User: The target is a rhodanese-related sulfurtransferase from Micrococcaceae: MTINELLLESRVGLERVHPADLDREMAAGALVVDTRPVDQRDRDGDLPGAVIIDRNVLEWRLDPSSPHRLPIADDPGRRIIVVCNEGYSSSLAAHTLQRLGLKRATDLIGGFQAWAALRKQYD

The starting nanobody, numbered sequentially like the target, is: EVQLVESGGGLVQPGGSLRLSCAASGFTFSDYFMGWFRQAPGQEREFVALIFRFDGEADYSDSAKGRFTISRDNAKNTVYLQMNSLKPEDTGVYFCAAIPPSWKRRSGKFKIYWGQGTQVTVSS

Expert: All structures and binding effects here come from computed models of the complex, not from measurements.

User: How is predicted binding affected by the binder mutations F52I and P101H?

Expert: Very negatively. Binder F52 in CDR2 rests against target P19, I109, G110 and A114, while P101 in CDR3 only grazes target Q113. The variant cannot be placed reliably on the target. Losing the aromatic ring is a plausible cause, but the two mutations are not separated.

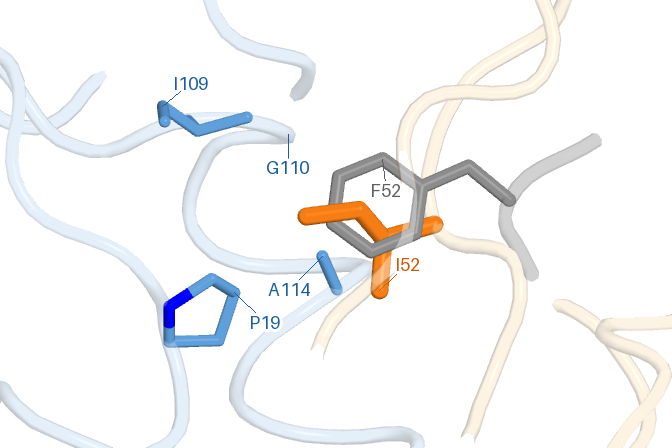
F52I is overlaid on the incumbent's pose, with the old side chain gray, the new one orange, and target P19, I109, G110 and A114 blue. The close-ups each come from a single predicted structure, whose polar contacts are dashed; the discussion ignores those that don't recur across predictions.

User: Evaluate R53V with W103G: better binder, worse binder, or equivalent?

Expert: A far worse binder, by prediction. Binder R53 in CDR2 forms a salt bridge with target E86, and W103 in CDR3 lies against target R43. With both the charge and the ring removed, no dependable binding mode emerges. Either loss could be responsible.

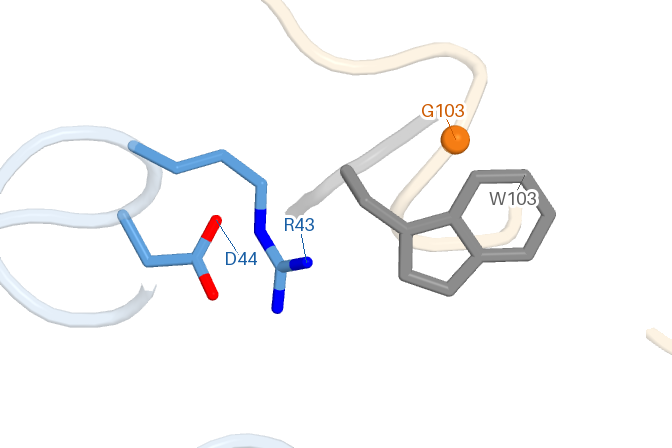
W103G is overlaid on the incumbent's pose beside target R43 and D44.

User: Is the S102A variant a poorer binder than the incumbent?

Expert: No, it is predicted to bind better and becomes the incumbent. This CDR3 residue keeps its contact with target D44 and its backbone hydrogen bond to Q113, but gives up a hydrogen bond to K120. Binder E57 also loses touch with target I109. Those losses do not explain the gain, though a methyl group may be cheaper to bury than a hydroxyl.

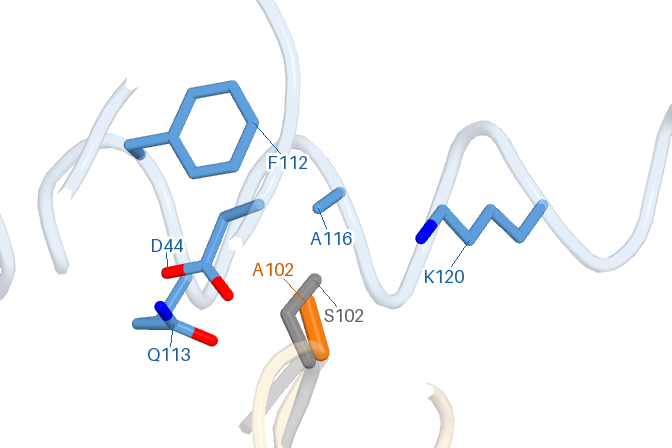
S102A is shown among target D44, F112, Q113, A116 and K120.

User: Up, down, or flat: modelled binding after I112D?

Expert: Up, so it is carried forward with S102A. In CDR3, isoleucine leans on Q121 of a target helix, whereas aspartate hydrogen-bonds to it. A polar partner probably suits that amide better. Binder E57 also regains its contact with target I109.

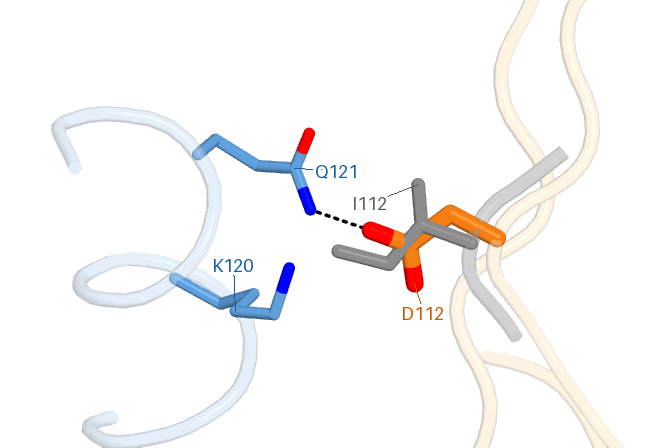
I112D is shown beside target K120 and Q121.

User: How is binding affected by F33T?

Expert: Negatively, with a large predicted loss. Binder F33 in CDR1 covers target Q113, A114 and A117, and the variant has no trustworthy placement. Threonine is probably too small and polar to cover that helical surface.

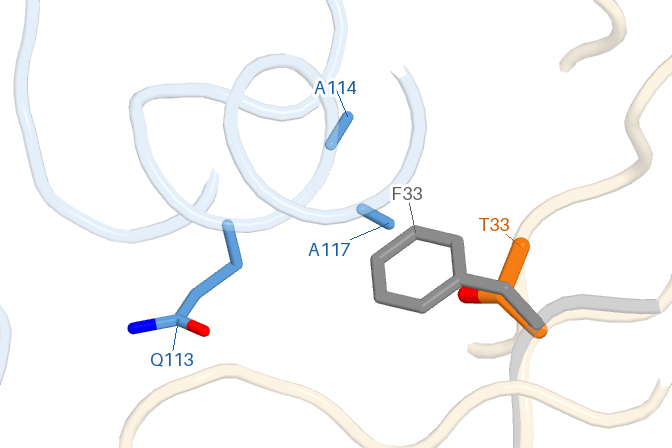
F33T is overlaid on the incumbent's pose near target Q113, A114 and A117.

User: Evaluate D59N: better, worse, or equivalent?

Expert: Far worse in the model. Binder D59 in CDR2 fits against target H18, P19 and A20 and hydrogen-bonds to the A20 backbone. Asparagine is nearly the same size, yet yields no reliable complex. Backbone NH groups at the start of a helix often favor a carboxylate, which may explain the sensitivity.

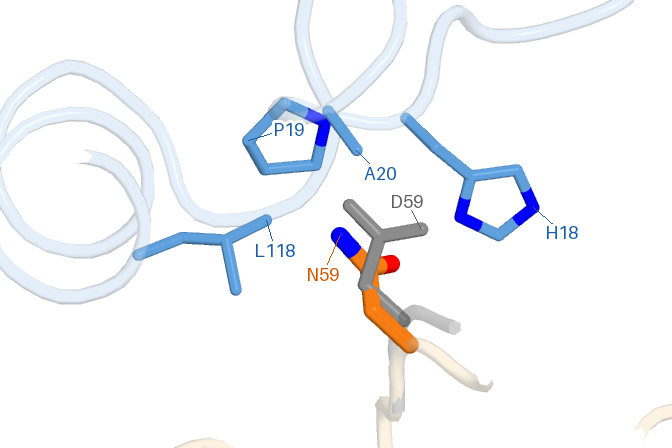
D59N is shown with target H18, P19, A20 and L118.

User: Is the F33M variant a poorer binder than the incumbent?

Expert: Yes, it is expected to be much poorer. The ring that lies across target Q113, A114 and A117 is gone, and the binder's position becomes uncertain. Methionine is hydrophobic but flexible, so together with the threonine result, this suggests that the flat aromatic shape matters.

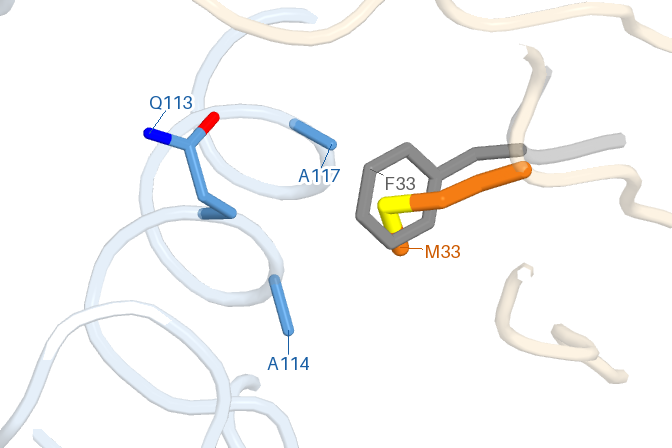
F33M is shown against target Q113, A114 and A117.

User: Up, down, or flat: predicted binding after D55Q with D59M?

Expert: Sharply down. In CDR2, binder Q55 touches target Y88 without the hydrogen bond D55 makes. M59 contacts target H18, P19 and L118 but lacks the bond to the A20 backbone. Elsewhere, binder F54 meets target E86, binder E57 trades target I109 for a salt bridge with R11, and binder F52 leaves target P19. The lost hydrogen bonds may outweigh the additions, though neither mutation is isolated.

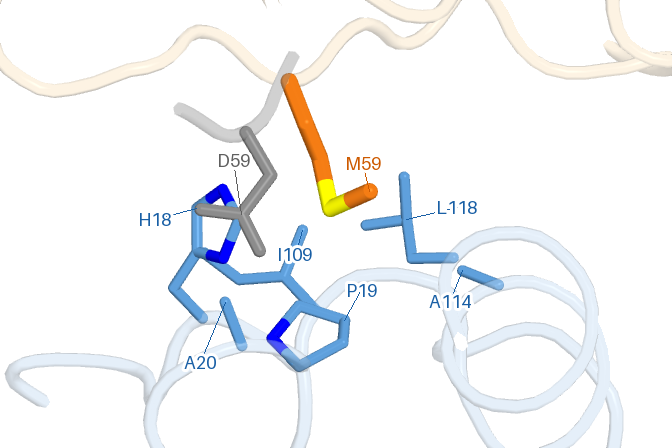
D59M is shown among target H18, P19, A20, I109, A114 and L118.

User: How is binding affected by E57V?

Expert: Negatively, according to the prediction. Binder E57 in CDR2 rests on target I109, which valine hardly reaches. Length seems more useful here than hydrophobicity.

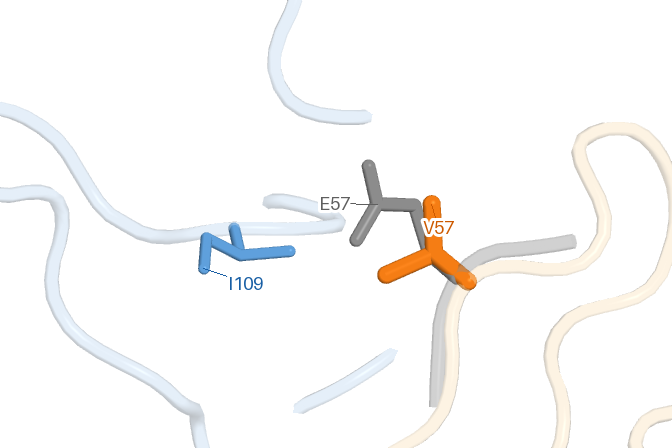
E57V is shown next to target I109.

User: Evaluate D55W with W103E: better, worse, or equivalent?

Expert: A far worse predicted binder. Binder W55 keeps a hydrogen bond to target Y88 and packs against it and N4. Binder E103 gains a salt bridge to target R43, a hydrogen bond to N85 and contact with Q113, while binder E57 pairs with target R16. However, E103 loses the backbone hydrogen bond to target D44 and puts negative charge near both D44 and E86. Repulsion may override the new contacts, but the bulky W55 could also be responsible.

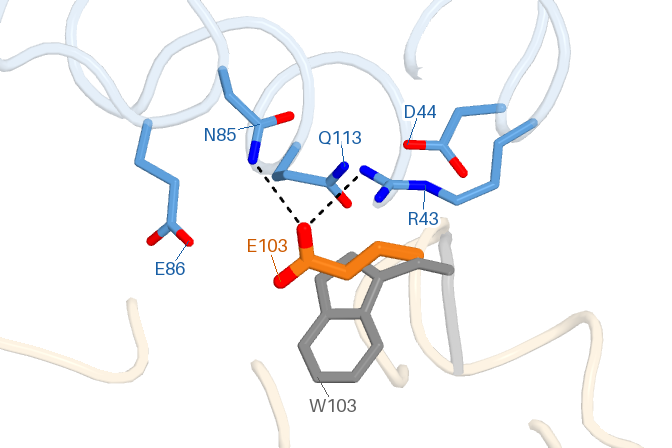
W103E is shown among target R43, D44, N85, E86 and Q113.

User: Is the F52W variant a poorer binder than the incumbent?

Expert: Yes, far poorer by prediction. Phenylalanine nestles among target P19, I109, G110 and A114, while tryptophan gives no convincing arrangement. The larger ring may simply not fit.

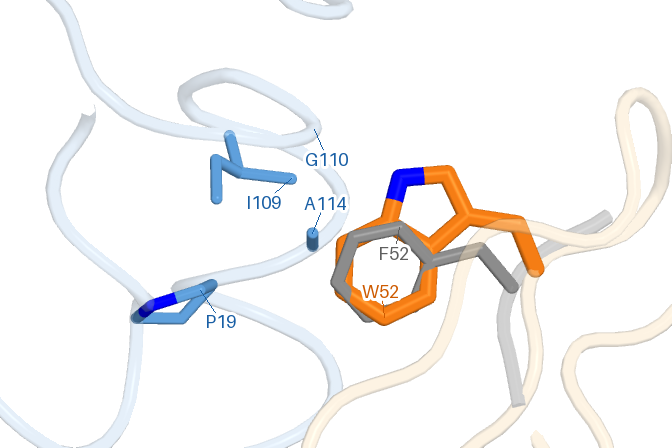
F52W is overlaid on the incumbent's pose with target P19, I109, G110 and A114.

User: Up, down, or flat: computed binding after L50N?

Expert: Steeply down. In the incumbent, L50 of CDR2 only brushes target A114, A117 and L118, yet the variant cannot be positioned with confidence. Such light contacts do not explain the drop. Leucine might support neighboring binder side chains in a way that polar asparagine cannot.

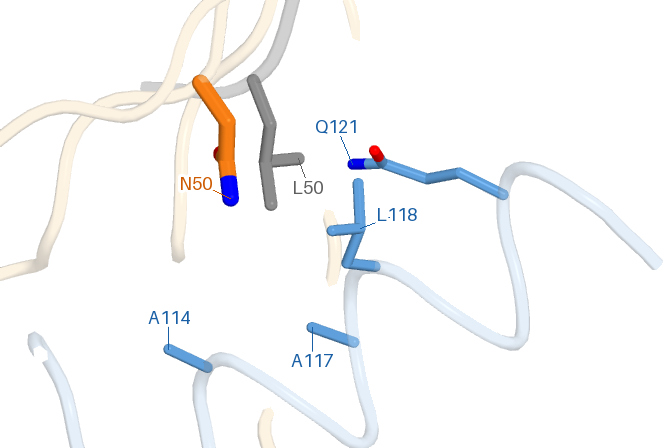
L50N is shown near target A114, A117, L118 and Q121.

User: How is predicted binding affected by D59R?

Expert: Very negatively. Aspartate accepts a hydrogen bond from the target's A20 backbone, beside H18 and P19. Arginine is long, positive and unable to accept that bond, and no reliable complex results. As in the asparagine and methionine rounds, the site appears to prefer a short carboxylate.

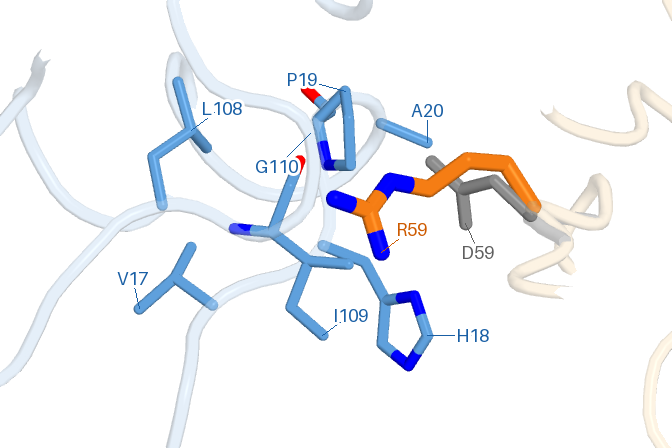
D59R is overlaid on the incumbent's pose near target H18, P19, A20 and I109.

User: Evaluate R53S: better, worse, or equivalent?

Expert: Far worse, as modelled. Serine has neither the reach nor the charge for arginine's salt bridge to target E86, and the variant's placement is uncertain. This round isolates position 53, suggesting that the bridge is an important anchor.

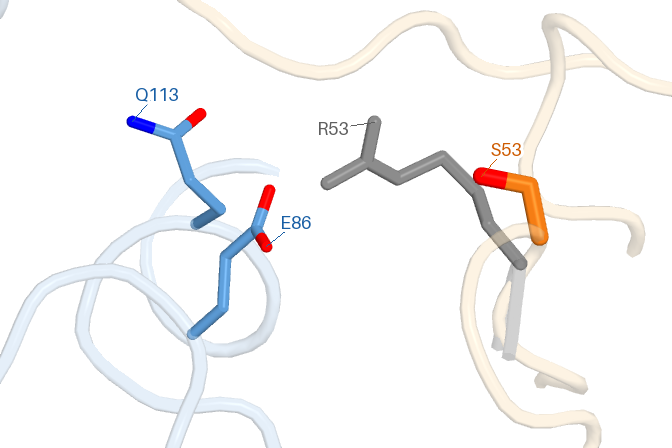
R53S is shown with target E86 and Q113.

User: Is the variant with W103F and R106H a poorer binder than the incumbent?

Expert: No, it is predicted to be a better binder, and both CDR3 mutations are kept. Binder F103 still lies against target R43, adds contact with Q113, and makes its backbone hydrogen bond to Q113 instead of D44. At binder position 106, arginine's contact with target D44 gives way to histidine's with R43. The smaller ring may fit better, and less positive charge near R43 may help, but neither mutation can be credited alone.

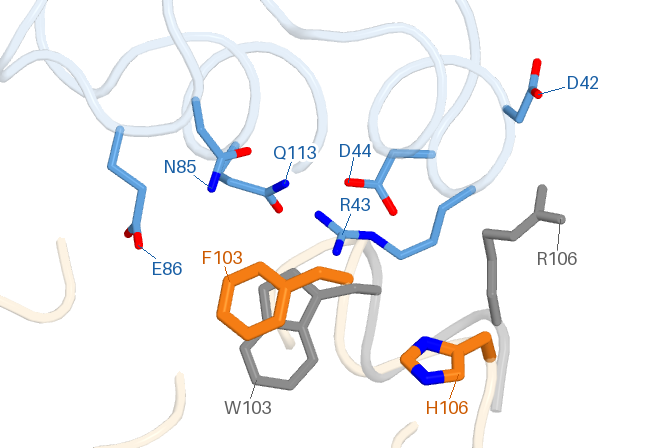
W103F and R106H are shown with target D42, R43, D44, N85, E86 and Q113.

User: Which design is best overall?

Expert: The one carrying S102A, W103F, R106H and I112D, which has a confidently modelled interface and is predicted to bind far better than the start: EVQLVESGGGLVQPGGSLRLSCAASGFTFSDYFMGWFRQAPGQEREFVALIFRFDGEADYSDSAKGRFTISRDNAKNTVYLQMNSLKPEDTGVYFCAAIPPAFKRHSGKFKDYWGQGTQVTVSS

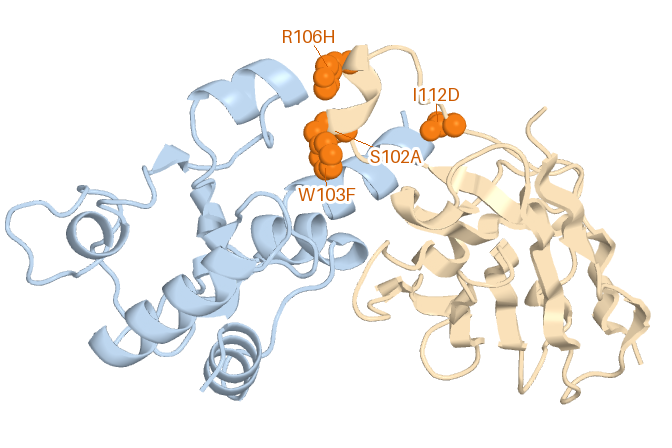
The whole complex has the target pale blue and the binder pale orange, with the S102A, W103F, R106H and I112D side chains as orange spheres.

User: What does this target want from a binder?

Expert: The predictions favor phenylalanine at binder positions 33 and 52, against the target helix around A114 and the adjoining P19 and I109, with leucine at binder position 50. Around these, they favor binder R53 paired with target E86, D59 bonded to the target's A20 backbone, and E57 reaching target I109. Binder D55 bonds to target Y88, though it is never changed alone.

In CDR3, they favor a small alanine at 102, aspartate at 112 to bond with target Q121, and the F103 and H106 pair against target R43. They disfavor removing the ring at 33, enlarging it at 52, making 50 polar, shortening 57, or losing the charges at 53 and 59. More tentatively, they argue against an acid at 103, close to target D44 and E86.